# Binder Helices and Loops Against the Molybdopterin Synthase Sulfur Carrier Subunit

The target was the bacterial molybdopterin synthase sulfur carrier subunit, and the binder was a three-helix miniprotein.

Target sequence: MRVTVRLFARLREITGQGEIERQVPEGATADSVWEGLADEFPGIRQYRTISSCAVNEEYASFGTSLAEGDEVAFLPPVSGGSVGQRDGIRGRFRAVRDQGFHV

Starting binder sequence: SQEEIYLMYMAKLRAKPPLNPSQKKKFKRVIRLYEEADELFDRAMKRVKGLAGLDKEKRQRLFNEIIDEGEDKGDELDKEIMKLVKEIVDED

Co-folded model of the target and the binder:
Amino acid sequence: MRVTVRLFARLREITGQGEIERQVPEGATADSVWEGLADEFPGIRQYRTISSCAVNEEYASFGTSLAEGDEVAFLPPVSGGSVGQRDGIRGRFRAVRDQGFHV
Amino acid sequence: SQEEIYLMYMAKLRAKPPLNPSQKKKFKRVIRLYEEADELFDRAMKRVKGLAGLDKEKRQRLFNEIIDEGEDKGDELDKEIMKLVKEIVDED
């Protein structure tokens, strides 16, 4: 079955994509979709236990079963993602400043 | 710490399905704010890329202005998201 995955913030940065179409087995859950993405993009694994998910813009657990055409969104912490990273949306801009222009 | 408080609320959110209609509406706004944050960052980075070809001093000044604006707007989005998450978790 086909599902659409929406990725935000640090997850979007790691994968390079804000929206991904995936072909998944019938009976797939949000967690199995996450694991398939994590196999392809290992850098997202650290966010699994600290992210929330939604199905069709409604809050959902990772154990939620998916249906054909569902949209799954993964929402990492607003605090800037991984442990020890800069905080929040503000922190993304601080990181760019610290790198500097032309670094 | 702020990070510890935030992680506490996110953990409580993950343990709190299902949401009532008021909480669902707030969660939809959280998703929208995440979209706005990515749009804000994308616009800022596009403006930074647009500085190529300017003299060095002008590039640095405009870079700093773009990043300063981004930090201010990002801080407001951070606060709004945290407020909504707390409201969802603390509701009823």
């Amino acid at each position: 079955m086909r599902v659409t995955v929406r990725l935000f913030a640090r997850l979007r940065e790691i994968t390079g994509q804000g929206e991904i179409e995936r072909q998944v087995p019938e009976g797939a859950t949000a967690d199995s979709v996450w694991e398939g993405l994590a196999d392809e993009f290992p850098g997202i694994r650290q966010y699994r236990t600290i992210s929330s998910c939604a199905v069709n813009e409604e809050y959902a657990s990772f154990g939620t079963s998916l249906a054909e055409g569902d949209e799954v969104a993964f929402l990492p912490p607003v605090s800037g993602g991984s442990v020890g990273q800069r905080d929040g949306i503000r922190g993304r801009f601080r990181a760019v400043r610290d790198q500097g222009f032309h670094v | 710490s702020q990070e510890e408080i935030y992680l506490m609320y996110m953990a409580k959110l993950r343990a709190k399905p299902p949401l009532n209609p008021s909480q669902k509406k707030k969660f939809k706004r959280v998703i929208r704010l995440y979209e706005e944050a990515d749009e804000l960052f994308d616009r800022a980075m596009k403006r930074v890329k647009g500085l190529a070809g300017l003299d060095k001093e002008k590039r640095q000044r405009l870079f700093n202005e773009i990043i300063d604006e981004g930090e201010d707007k990002g801080d407001e989005l951070d606060k709004e998201i945290m407020k909504l998450v707390k409201e969802i978790v603390d509701e009823d």

All structures, contacts and changes in binding described here were computed, and none was confirmed by measurement.

## Helix 1 and the target's 48–62 segment

Trial 1 introduced p.Leu13Trp + p.Arg14Tyr, near the end of binder helix 1, into the starting design. The pair was predicted to impair binding severely, and the starting design was kept. In that design the backbones of Leu13 and Arg14 both hydrogen-bonded to target Tyr59, while the Arg14 side chain bonded to the backbone of Thr49 and lay against Ile50. The model gave no reliable placement for the two new side chains, so their contacts cannot be described. Two bulky aromatic rings side by side may simply have been too large for this site.

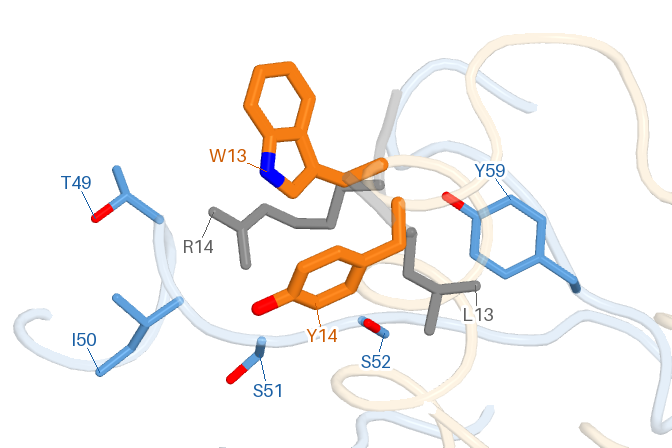
Trial 1, p.Leu13Trp + p.Arg14Tyr laid onto the earlier pose, with old side chains in gray, new ones in orange and target residues Thr49, Ile50, Ser51, Ser52 and Tyr59 in blue. The close-ups each come from a single predicted structure, whose polar contacts are dashed; only those that persist from model to model count as bonds in the text.

Trial 2 combined p.Phe27Leu + p.Lys28Met + p.Phe41His, all on binder helix 2. A large predicted loss followed, and none of the three was retained. Phe27 had covered target Ala54, Glu58, Tyr59 and Leu75, Lys28 had rested on Glu57, and Phe41 had sat against Arg92, Phe93 and Val96. Again no dependable pose was obtained. The exchange of Phe41 for the more polar histidine beside Phe93 and Val96 may have contributed, but the trial cannot divide the loss among its mutations.

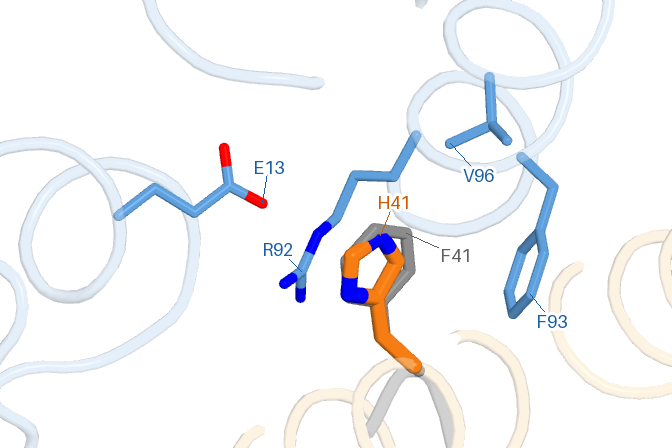
Trial 2, p.Phe41His laid onto the earlier pose, with target residues Glu13, Arg92, Phe93 and Val96.

Trial 3 tested p.Arg14Asn alone. It was predicted to improve binding, and Asn14 entered the working design. The arginine's contacts with Thr49, Ile50 and Tyr59 gave way to side-chain hydrogen bonds from Asn14 to the backbones of target Arg48 and Ser51, with further contact to Thr49 and Phe62. Nearby, Met10 gained Ile50 and Pro77, and Leu13 gained Ser52, whereas Phe27 lost Glu58 and Leu75 and Lys28 lost Glu57. The likely advantage is that a short, polar side chain suits the exposed backbone of this segment.

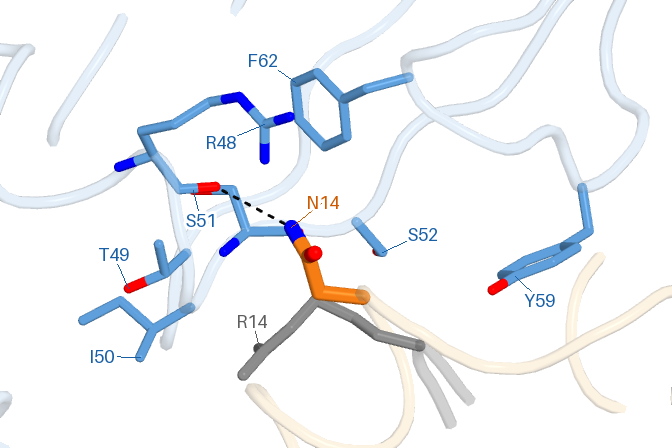
Trial 3, p.Arg14Asn, with target residues Arg48, Thr49, Ile50, Ser51, Ser52, Tyr59 and Phe62.

## Tyr34, Met10 and the target's 75–78 loop

Trial 4 made p.Tyr34Phe in the middle of binder helix 2. Predicted binding was essentially unchanged, and Tyr34 stayed. The tyrosine had touched target Phe8, Leu75, Pro76 and Val78 and had hydrogen-bonded through its side chain to the backbone of Pro76. Phe34 preserved all four packing contacts and added Ala9, but lost the hydrogen bond. On helix 1, Tyr6 moved from Val78 to Ile50, where it also bonded to the backbone. Met10 exchanged Pro77 for Ser51, and Leu7 lost Pro77. The bond to Pro76 therefore probably contributed little overall.

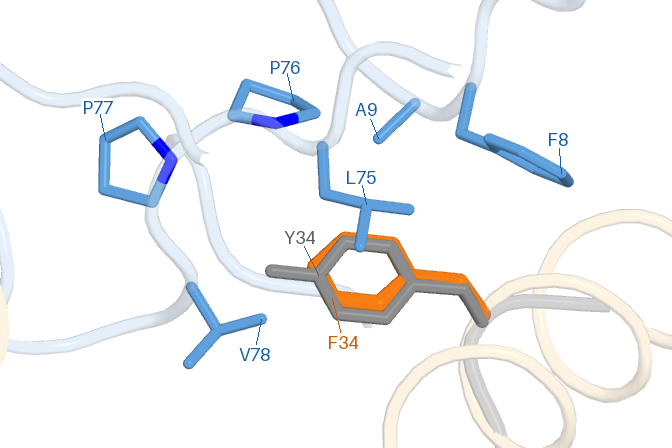
Trial 4, p.Tyr34Phe, with target residues Phe8, Ala9, Leu75, Pro76, Pro77 and Val78.

Trial 5 placed p.Met10Tyr on the target-facing side of helix 1. This mutation was computed to be strongly unfavorable and was discarded. Met10 had bridged target Ile50 and Pro77, but Tyr10 held only Pro77. The disturbance reached its neighbors: Leu13 lost Ser52, and Asn14 lost both its hydrogen bond to the Arg48 backbone and its contact with Thr49. The bulkier ring may have been hard to accommodate without displacing Asn14.

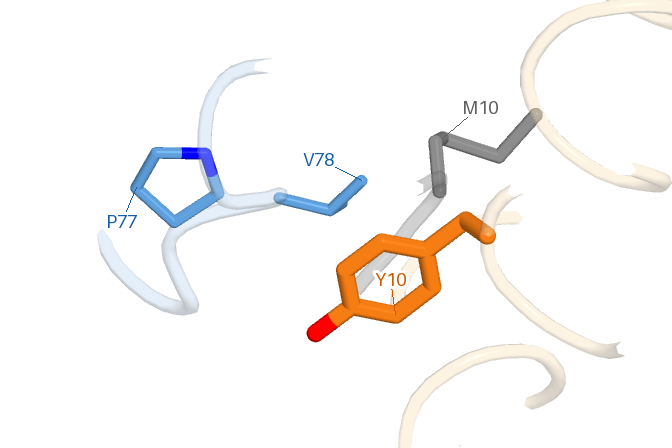
Trial 5, p.Met10Tyr, with the old binder laid onto the new pose and target residues Pro77 and Val78 shown.

## Helices 2 and 3 around the target's arginines

Trial 6 joined p.Phe27Val + p.Asp42Tyr on helix 2 to p.Asp78Tyr on helix 3. The set was predicted to weaken binding greatly, so the working design stood. Phe27 had touched target Ser52, Ala54 and Tyr59, whereas Val27 met Glu58 and Tyr59. Asp42 had formed a salt bridge with Arg12; Tyr42 lay against Arg12 and hydrogen-bonded to Arg92. Asp78 had contacted Gly88 and Ile89 and bonded to the backbones of Ile89 and Arg90, while Tyr78 shifted to target Val78, Ser79 and Arg90. Gln2 gained a bond to Arg90 and Lys24 a salt bridge with Glu58, but Leu7 lost Pro77 and Met10 lost both its partners. Removing a negative charge opposite Arg12 is one plausible cost, although the three mutations were not separated.

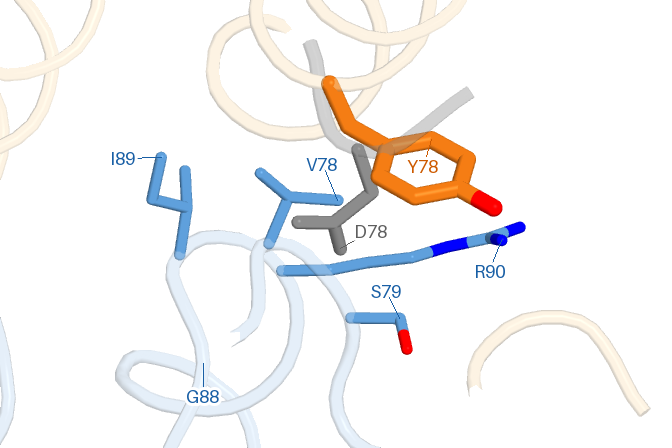
Trial 6, p.Asp78Tyr, with target residues Val78, Ser79, Gly88, Ile89 and Arg90.

Trial 7 carried p.Met10Ala + p.Arg29Lys + p.Phe41Trp. It gave no appreciable predicted change and was not adopted. Ala10 still reached target Ile50 and Pro77, residue 29 had no steady target contact in either form, and Trp41 met the same Arg92, Phe93 and Val96 as Phe41. Tyr6 did lose Pro77 and Val78. The near-constant contacts at the mutated positions are consistent with the neutral result.

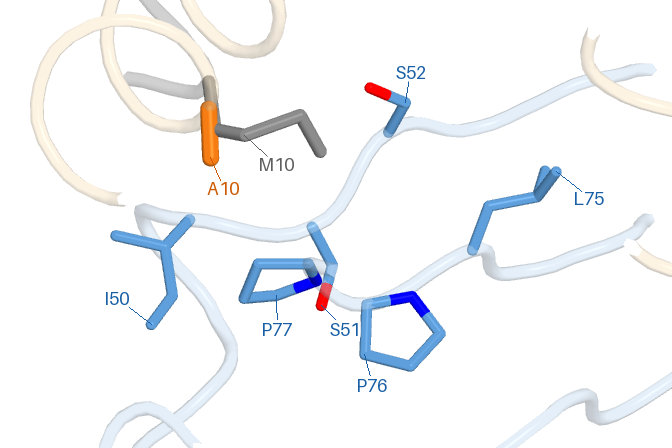
Trial 7, p.Met10Ala, with target residues Ile50, Ser51, Ser52, Leu75, Pro76 and Pro77.

Trial 8 combined p.Lys16Tyr in the loop after helix 1 with p.Tyr34Ala on helix 2 and p.Ile67Val on helix 3. Predicted binding stayed level, and the working design was unaltered. Lys16 had offered a backbone hydrogen bond to target Tyr59; Tyr16 instead lay against Tyr59, Ala60 and Ser61. Ala34 kept Phe8 and Val78 but gave up Leu75, Pro76 and the hydrogen bond. Val67 retained Phe93 and Arg97 without Val96. Contacts from Tyr6 to Val78, Leu13 to Ser52 and Asn14 to Phe62 also disappeared. New aromatic contact at position 16 may have offset the smaller side chains elsewhere, but the trial does not isolate these effects.

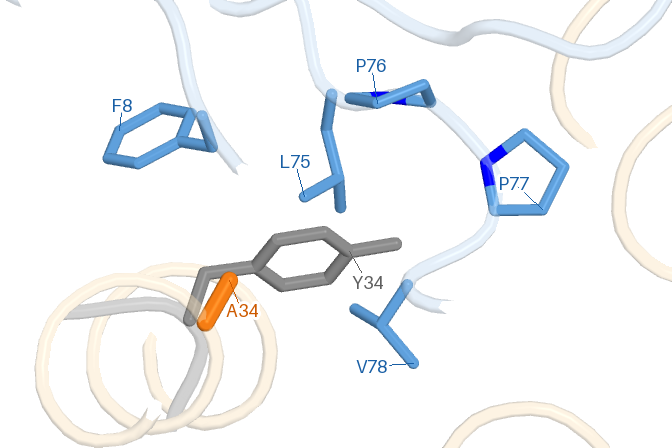
Trial 8, p.Tyr34Ala, with target residues Phe8, Leu75, Pro76, Pro77 and Val78.

## Met10 and Leu40 on neighboring helices

Trial 9 returned to helix 1 with p.Met10Glu. The mutation was predicted to impair binding, and Met10 was retained. Glu10 kept target Pro77, lost Ile50, and made side-chain hydrogen bonds to Ser79 and to the backbone of Val78. Asn14 gained contact with Ser51 and Phe27 with Leu75, but Tyr6 lost Pro77 and Val78. A charged group probably fits poorly beside Ile50 and Pro77, even with new hydrogen bonds in compensation.

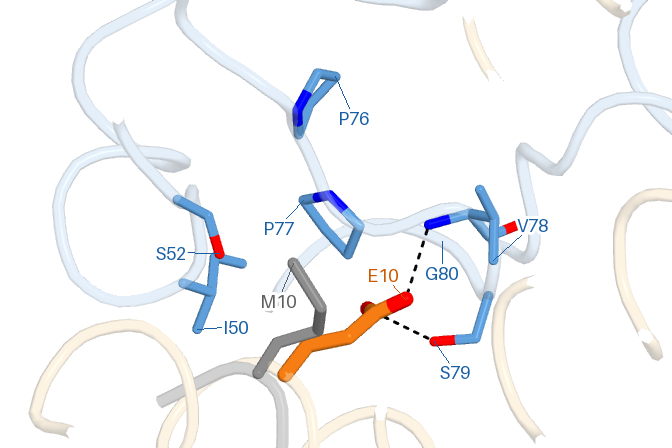
Trial 9, p.Met10Glu, with target residues Ile50, Ser52, Pro76, Pro77, Val78, Ser79 and Gly80.

Trial 10 tested p.Leu40Glu on helix 2. Its predicted effect was negligible, and it was not carried forward. Leu40 had rested on target Phe93, which Glu40 merely grazed, while Phe27 gained Leu75. Leu40's single contact was probably a minor part of the interface.

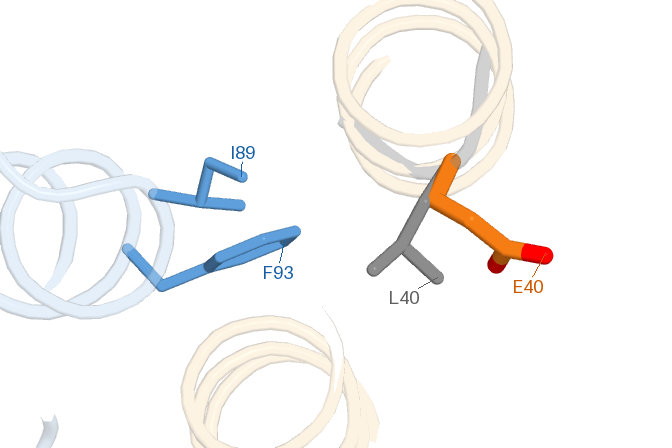
Trial 10, p.Leu40Glu, with target residues Ile89 and Phe93.

## The edges of the three-helix surface

Trial 11 assembled p.Tyr6Met on helix 1 with p.Arg59Asn + p.Ile81Thr on helix 3. Together they were computed to be unfavorable, and the working design remained in place. Each new side chain nevertheless met the same target residues as the old one: Pro77 and Val78 for position 6, Phe101 for position 59 and Val78 for position 81. Elsewhere, Met10 gained Ser51 and Met82 gained Val78, while Leu7 and Met10 both lost Pro77 and Asn14 lost its bond to the Arg48 backbone. These secondary losses may matter, but the contacts at the mutated positions do not explain the result.

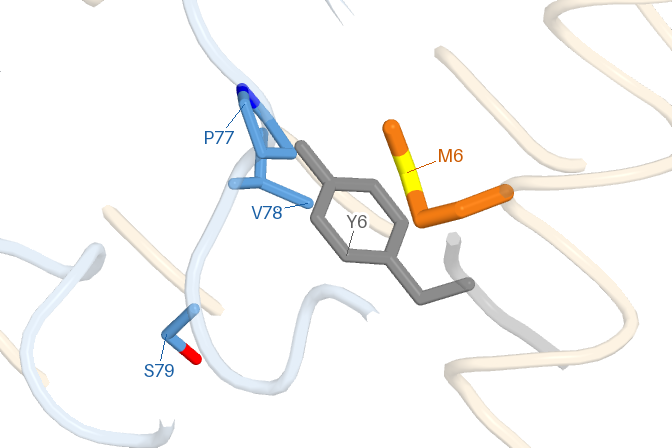
Trial 11, p.Tyr6Met, with target residues Pro77, Val78 and Ser79.

Trial 12 paired p.Glu3Asn on helix 1 with p.Val48Met + p.Leu51Tyr on helix 2. No meaningful change was predicted, and all three were set aside. Glu3 had lightly touched target Ser79, Gly81 and Ser82; Asn3 hydrogen-bonded to Ser79. Met48 extended contact from Phe101 to Val96 and Val103, but Tyr51 lost Leu51's hold on Phe101. The backbone of Asn64 gained a bond to Arg97, while Arg59 lost Phe101 and Phe63 lost Val96 and Arg97. Gains and losses of contact may have roughly balanced.

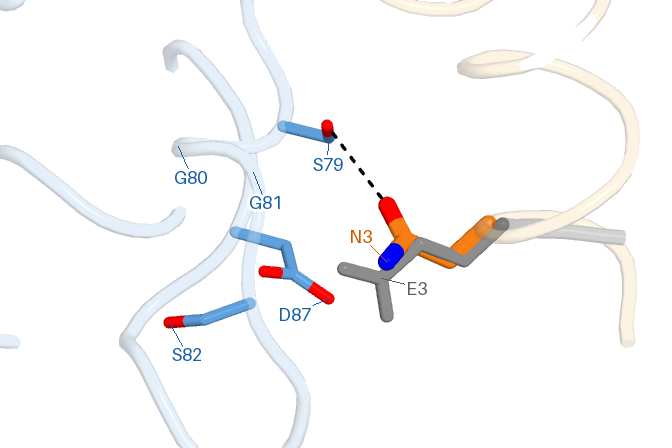
Trial 12, p.Glu3Asn, with target residues Ser79, Gly80, Gly81, Ser82 and Asp87.

Trial 13 made p.Ala11Glu on helix 1 + p.Pro17Glu in the following loop. The pair was predicted to leave binding much as it was, and neither mutation was kept. Glu11 brushed target Thr49 and Ile50 as lightly as Ala11 had. Pro17 had grazed Tyr59, whereas Glu17 hydrogen-bonded to Ser61. One added polar contact at the edge seems to have counted for little.

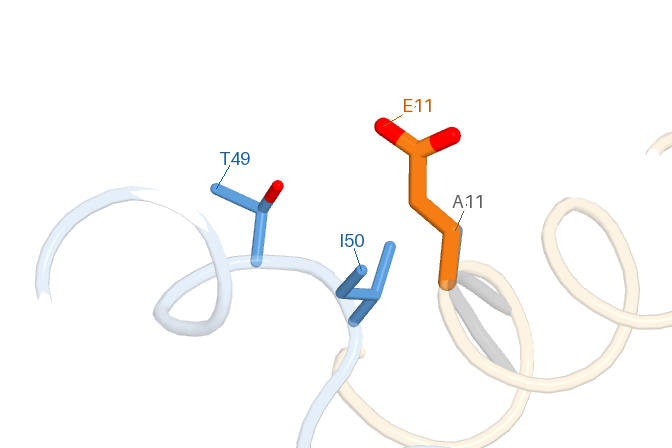
Trial 13, p.Ala11Glu, with target residues Thr49 and Ile50.

## The first loop and target residues Glu58 and Tyr59

Trial 14 combined p.Leu19Val in the first loop, p.Lys24Asn on helix 2 and p.Arg59Glu on helix 3. It produced a predicted loss and was rejected. Leu19 had lain against target Tyr59, but Val19 made no steady contact. Lys24's slight touch on Glu58 vanished with Asn24, while Glu59 still met Phe101. Pro18 gained Tyr59 and Phe27 gained Leu75. The shorter Val19 may have forfeited useful nonpolar contact, though the other two mutations could also have contributed.

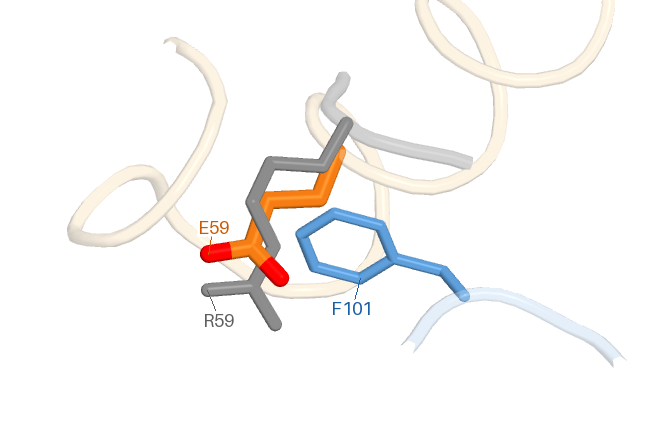
Trial 14, p.Arg59Glu, with target residue Phe101.

Trial 15 tried p.Gln2Glu + p.Lys24Arg. The prediction was again about level with the working design, which was left as it was. Residue 2 had no steady target contact before or after, and Arg24 lay against target Tyr59 where Lys24 had only skimmed Glu58. Tyr6 exchanged Val78 for Ile50 and a side-chain bond to its backbone; Met10 exchanged Pro77 for Ser51, and Leu7 lost Pro77. Retaining a positive charge at position 24 may help explain why little changed.

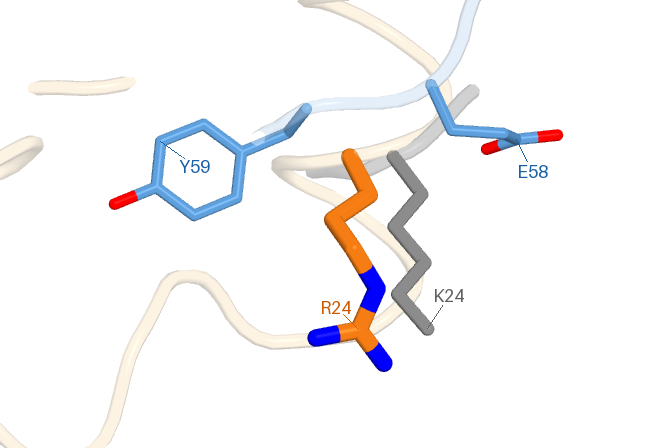
Trial 15, p.Lys24Arg, with target residues Glu58 and Tyr59.

## Aromatic side chains on helix 2

Trial 16 joined p.Tyr34Phe + p.Phe41Trp. The combination had no clear predicted effect and was not taken up. Phe34 kept target Phe8, Leu75, Pro76 and Val78 but lost the bond to the Pro76 backbone, and Trp41 met the same Arg92, Phe93 and Val96 as before. Both positions remained aromatic, which probably preserved most of the packing.

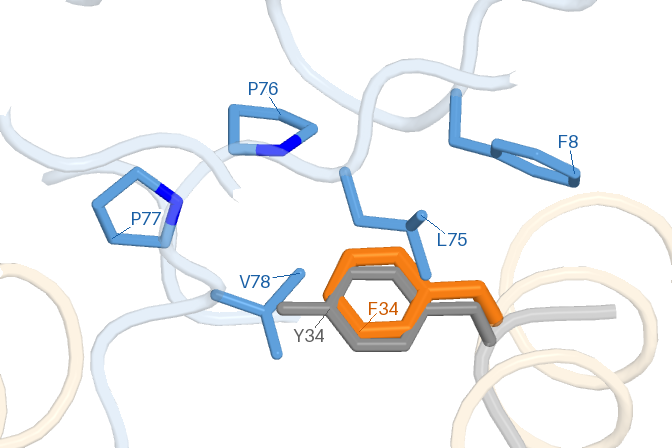
Trial 16, p.Tyr34Phe, with target residues Phe8, Leu75, Pro76, Pro77 and Val78.

Trial 17 combined p.Pro18Ser in the first loop with p.Val30Ile + p.Phe41Trp on helix 2. The set was predicted to strengthen binding, and all three mutations joined Asn14 in the working design. Ser18 lightly touched target Tyr59, where Pro18 had made no steady contact; residue 30 had none in either form. Trp41 once more matched Phe41's contacts with Arg92, Phe93 and Val96. The listed contacts do not account for the gain, and no single mutation can be credited.

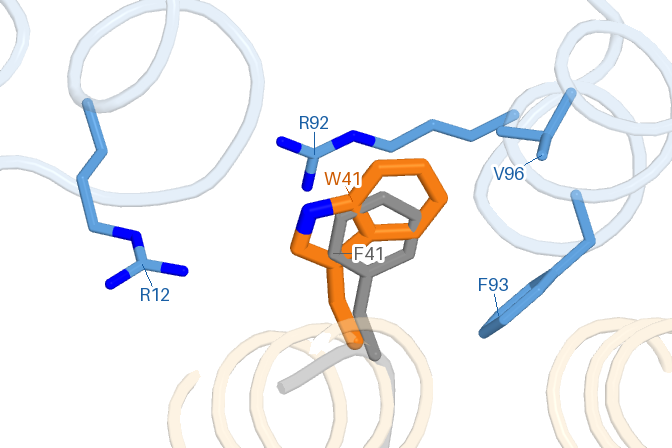
Trial 17, p.Phe41Trp, with target residues Arg12, Arg92, Phe93 and Val96.

## Helix 1, helix 3 and the target's 79–90 loop

Trial 18 placed p.Tyr6Asp on helix 1 and p.Asp78Ala on helix 3. The pair was computed to be favorable, and both mutations were carried forward. Tyr6 had touched target Pro77 and Ser79; Asp6 formed a salt bridge with Arg90. Asp78 had contacted Gly88 and Ile89 and bonded to the backbones of Ile89 and Arg90, whereas Ala78 rested on target Val78 and Arg90. Glu3 gained Val83 and a side-chain bond to the Gly84 backbone, and Leu7 gained Ser82. In exchange, Tyr34 lost Val78, Met45 lost Val96 and Asp75 lost Arg90. The opposite charges of Asp6 and Arg90 offer a likely reason, but the two mutations were not tested apart.

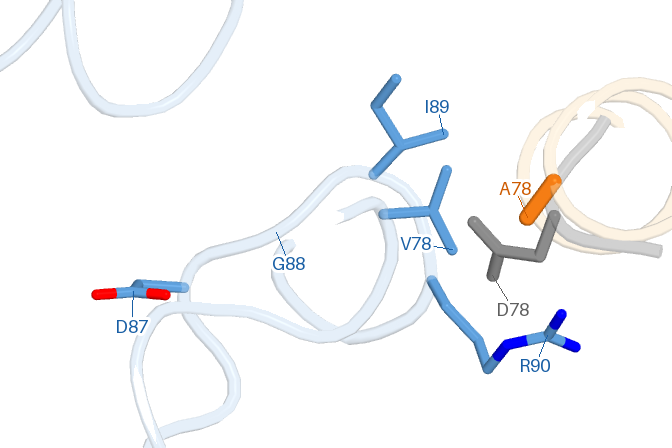
Trial 18, p.Asp78Ala, with target residues Val78, Asp87, Gly88, Ile89 and Arg90.

Trial 19 introduced p.Glu3Gln + p.Ala11Val + p.Leu13Tyr on helix 1. It was predicted to weaken binding, and the working design was retained. Glu3 had touched target Val83 and bonded to the Gly84 backbone, while Gln3 bonded instead to the backbone of Gly81. Val11 lost the faint contact with Thr49 and Ile50, and Tyr13 kept both its backbone bond to Tyr59 and its packing there. Phe27 gained Leu75 and Asp75 a salt bridge with Arg90, but Asp6 lost its own salt bridge with Arg90 and Leu7 lost Pro77 and Ser82. The loosened contacts of Glu3, Asp6 and Leu7 may underlie the loss.

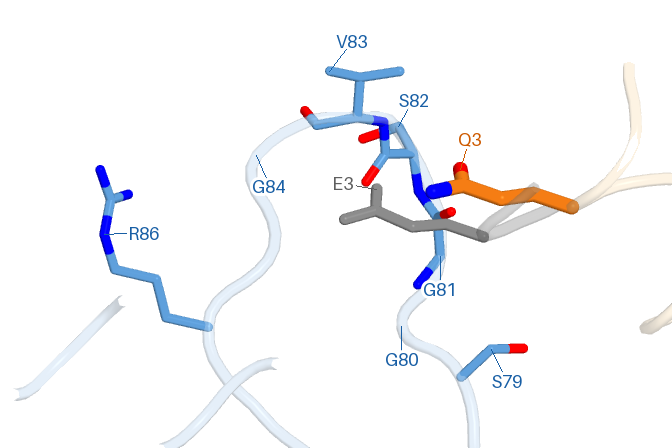
Trial 19, p.Glu3Gln, with target residues Ser79, Gly80, Gly81, Ser82, Val83, Gly84 and Arg86.

The best design overall was therefore the one formed in trial 18, carrying p.Tyr6Asp + p.Arg14Asn + p.Pro18Ser + p.Val30Ile + p.Phe41Trp + p.Asp78Ala. Its predicted improvement over the starting design was large.

Final binder sequence: SQEEIDLMYMAKLNAKPSLNPSQKKKFKRIIRLYEEADELWDRAMKRVKGLAGLDKEKRQRLFNEIIDEGEDKGDELAKEIMKLVKEIVDED

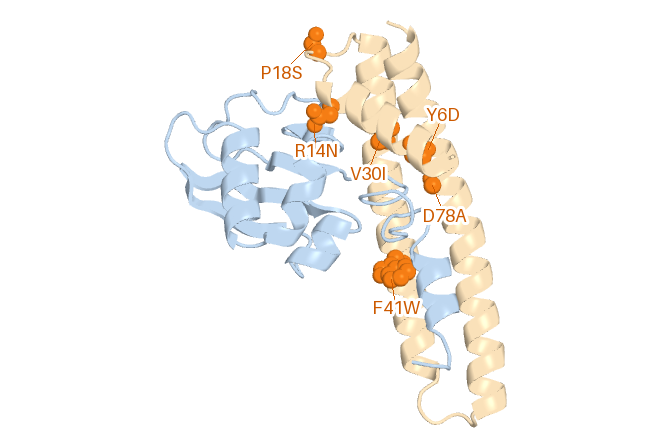
The whole final complex, with the target in pale blue, the binder in pale orange and the side chains that differ from the start as orange spheres.

## What this target asks of a binder

The predictions favor a small polar side chain at binder position 14, where asparagine reached the backbones of target Arg48 and Ser51. This is the clearest lesson, because p.Arg14Asn was tested alone. Position 10, beside Ile50 and Pro77, favors a modest nonpolar residue: tyrosine and glutamate were each unfavorable alone, while alanine was tolerated in a combination.

On helix 2, the predictions favor aromatic residues at positions 27 and 41. Smaller replacements for Phe27 appeared only in strongly unfavorable sets, as did histidine at 41, so their individual costs remain uncertain. Tryptophan at 41 was neutral in two combinations and part of a favorable third. Position 34 was more forgiving: phenylalanine alone changed little, and alanine was tolerated alongside other mutations.

The target's arginines call for acidic partners. In the final model, Glu35 pairs with Arg6, Asp38 with Arg12 and Arg92, Asp42 with Arg12, Asp68 with Arg97, and Glu71 with Arg94 and Arg97. Of these, only Asp42 was varied, within an unfavorable set. Asp6 opposite Arg90 looks promising together with Ala78, but its separate value is unknown. Near target Glu58, a basic residue at position 24 seems the safer choice, since arginine was tolerated and asparagine occurred in an unfavorable set.

The predictions advise against bulky or charged side chains at position 10, and against giving up aromatic packing on helix 2 without good reason. They also caution against valuing a design by its new hydrogen bonds alone: Glu10 gained two and was still predicted to bind less well.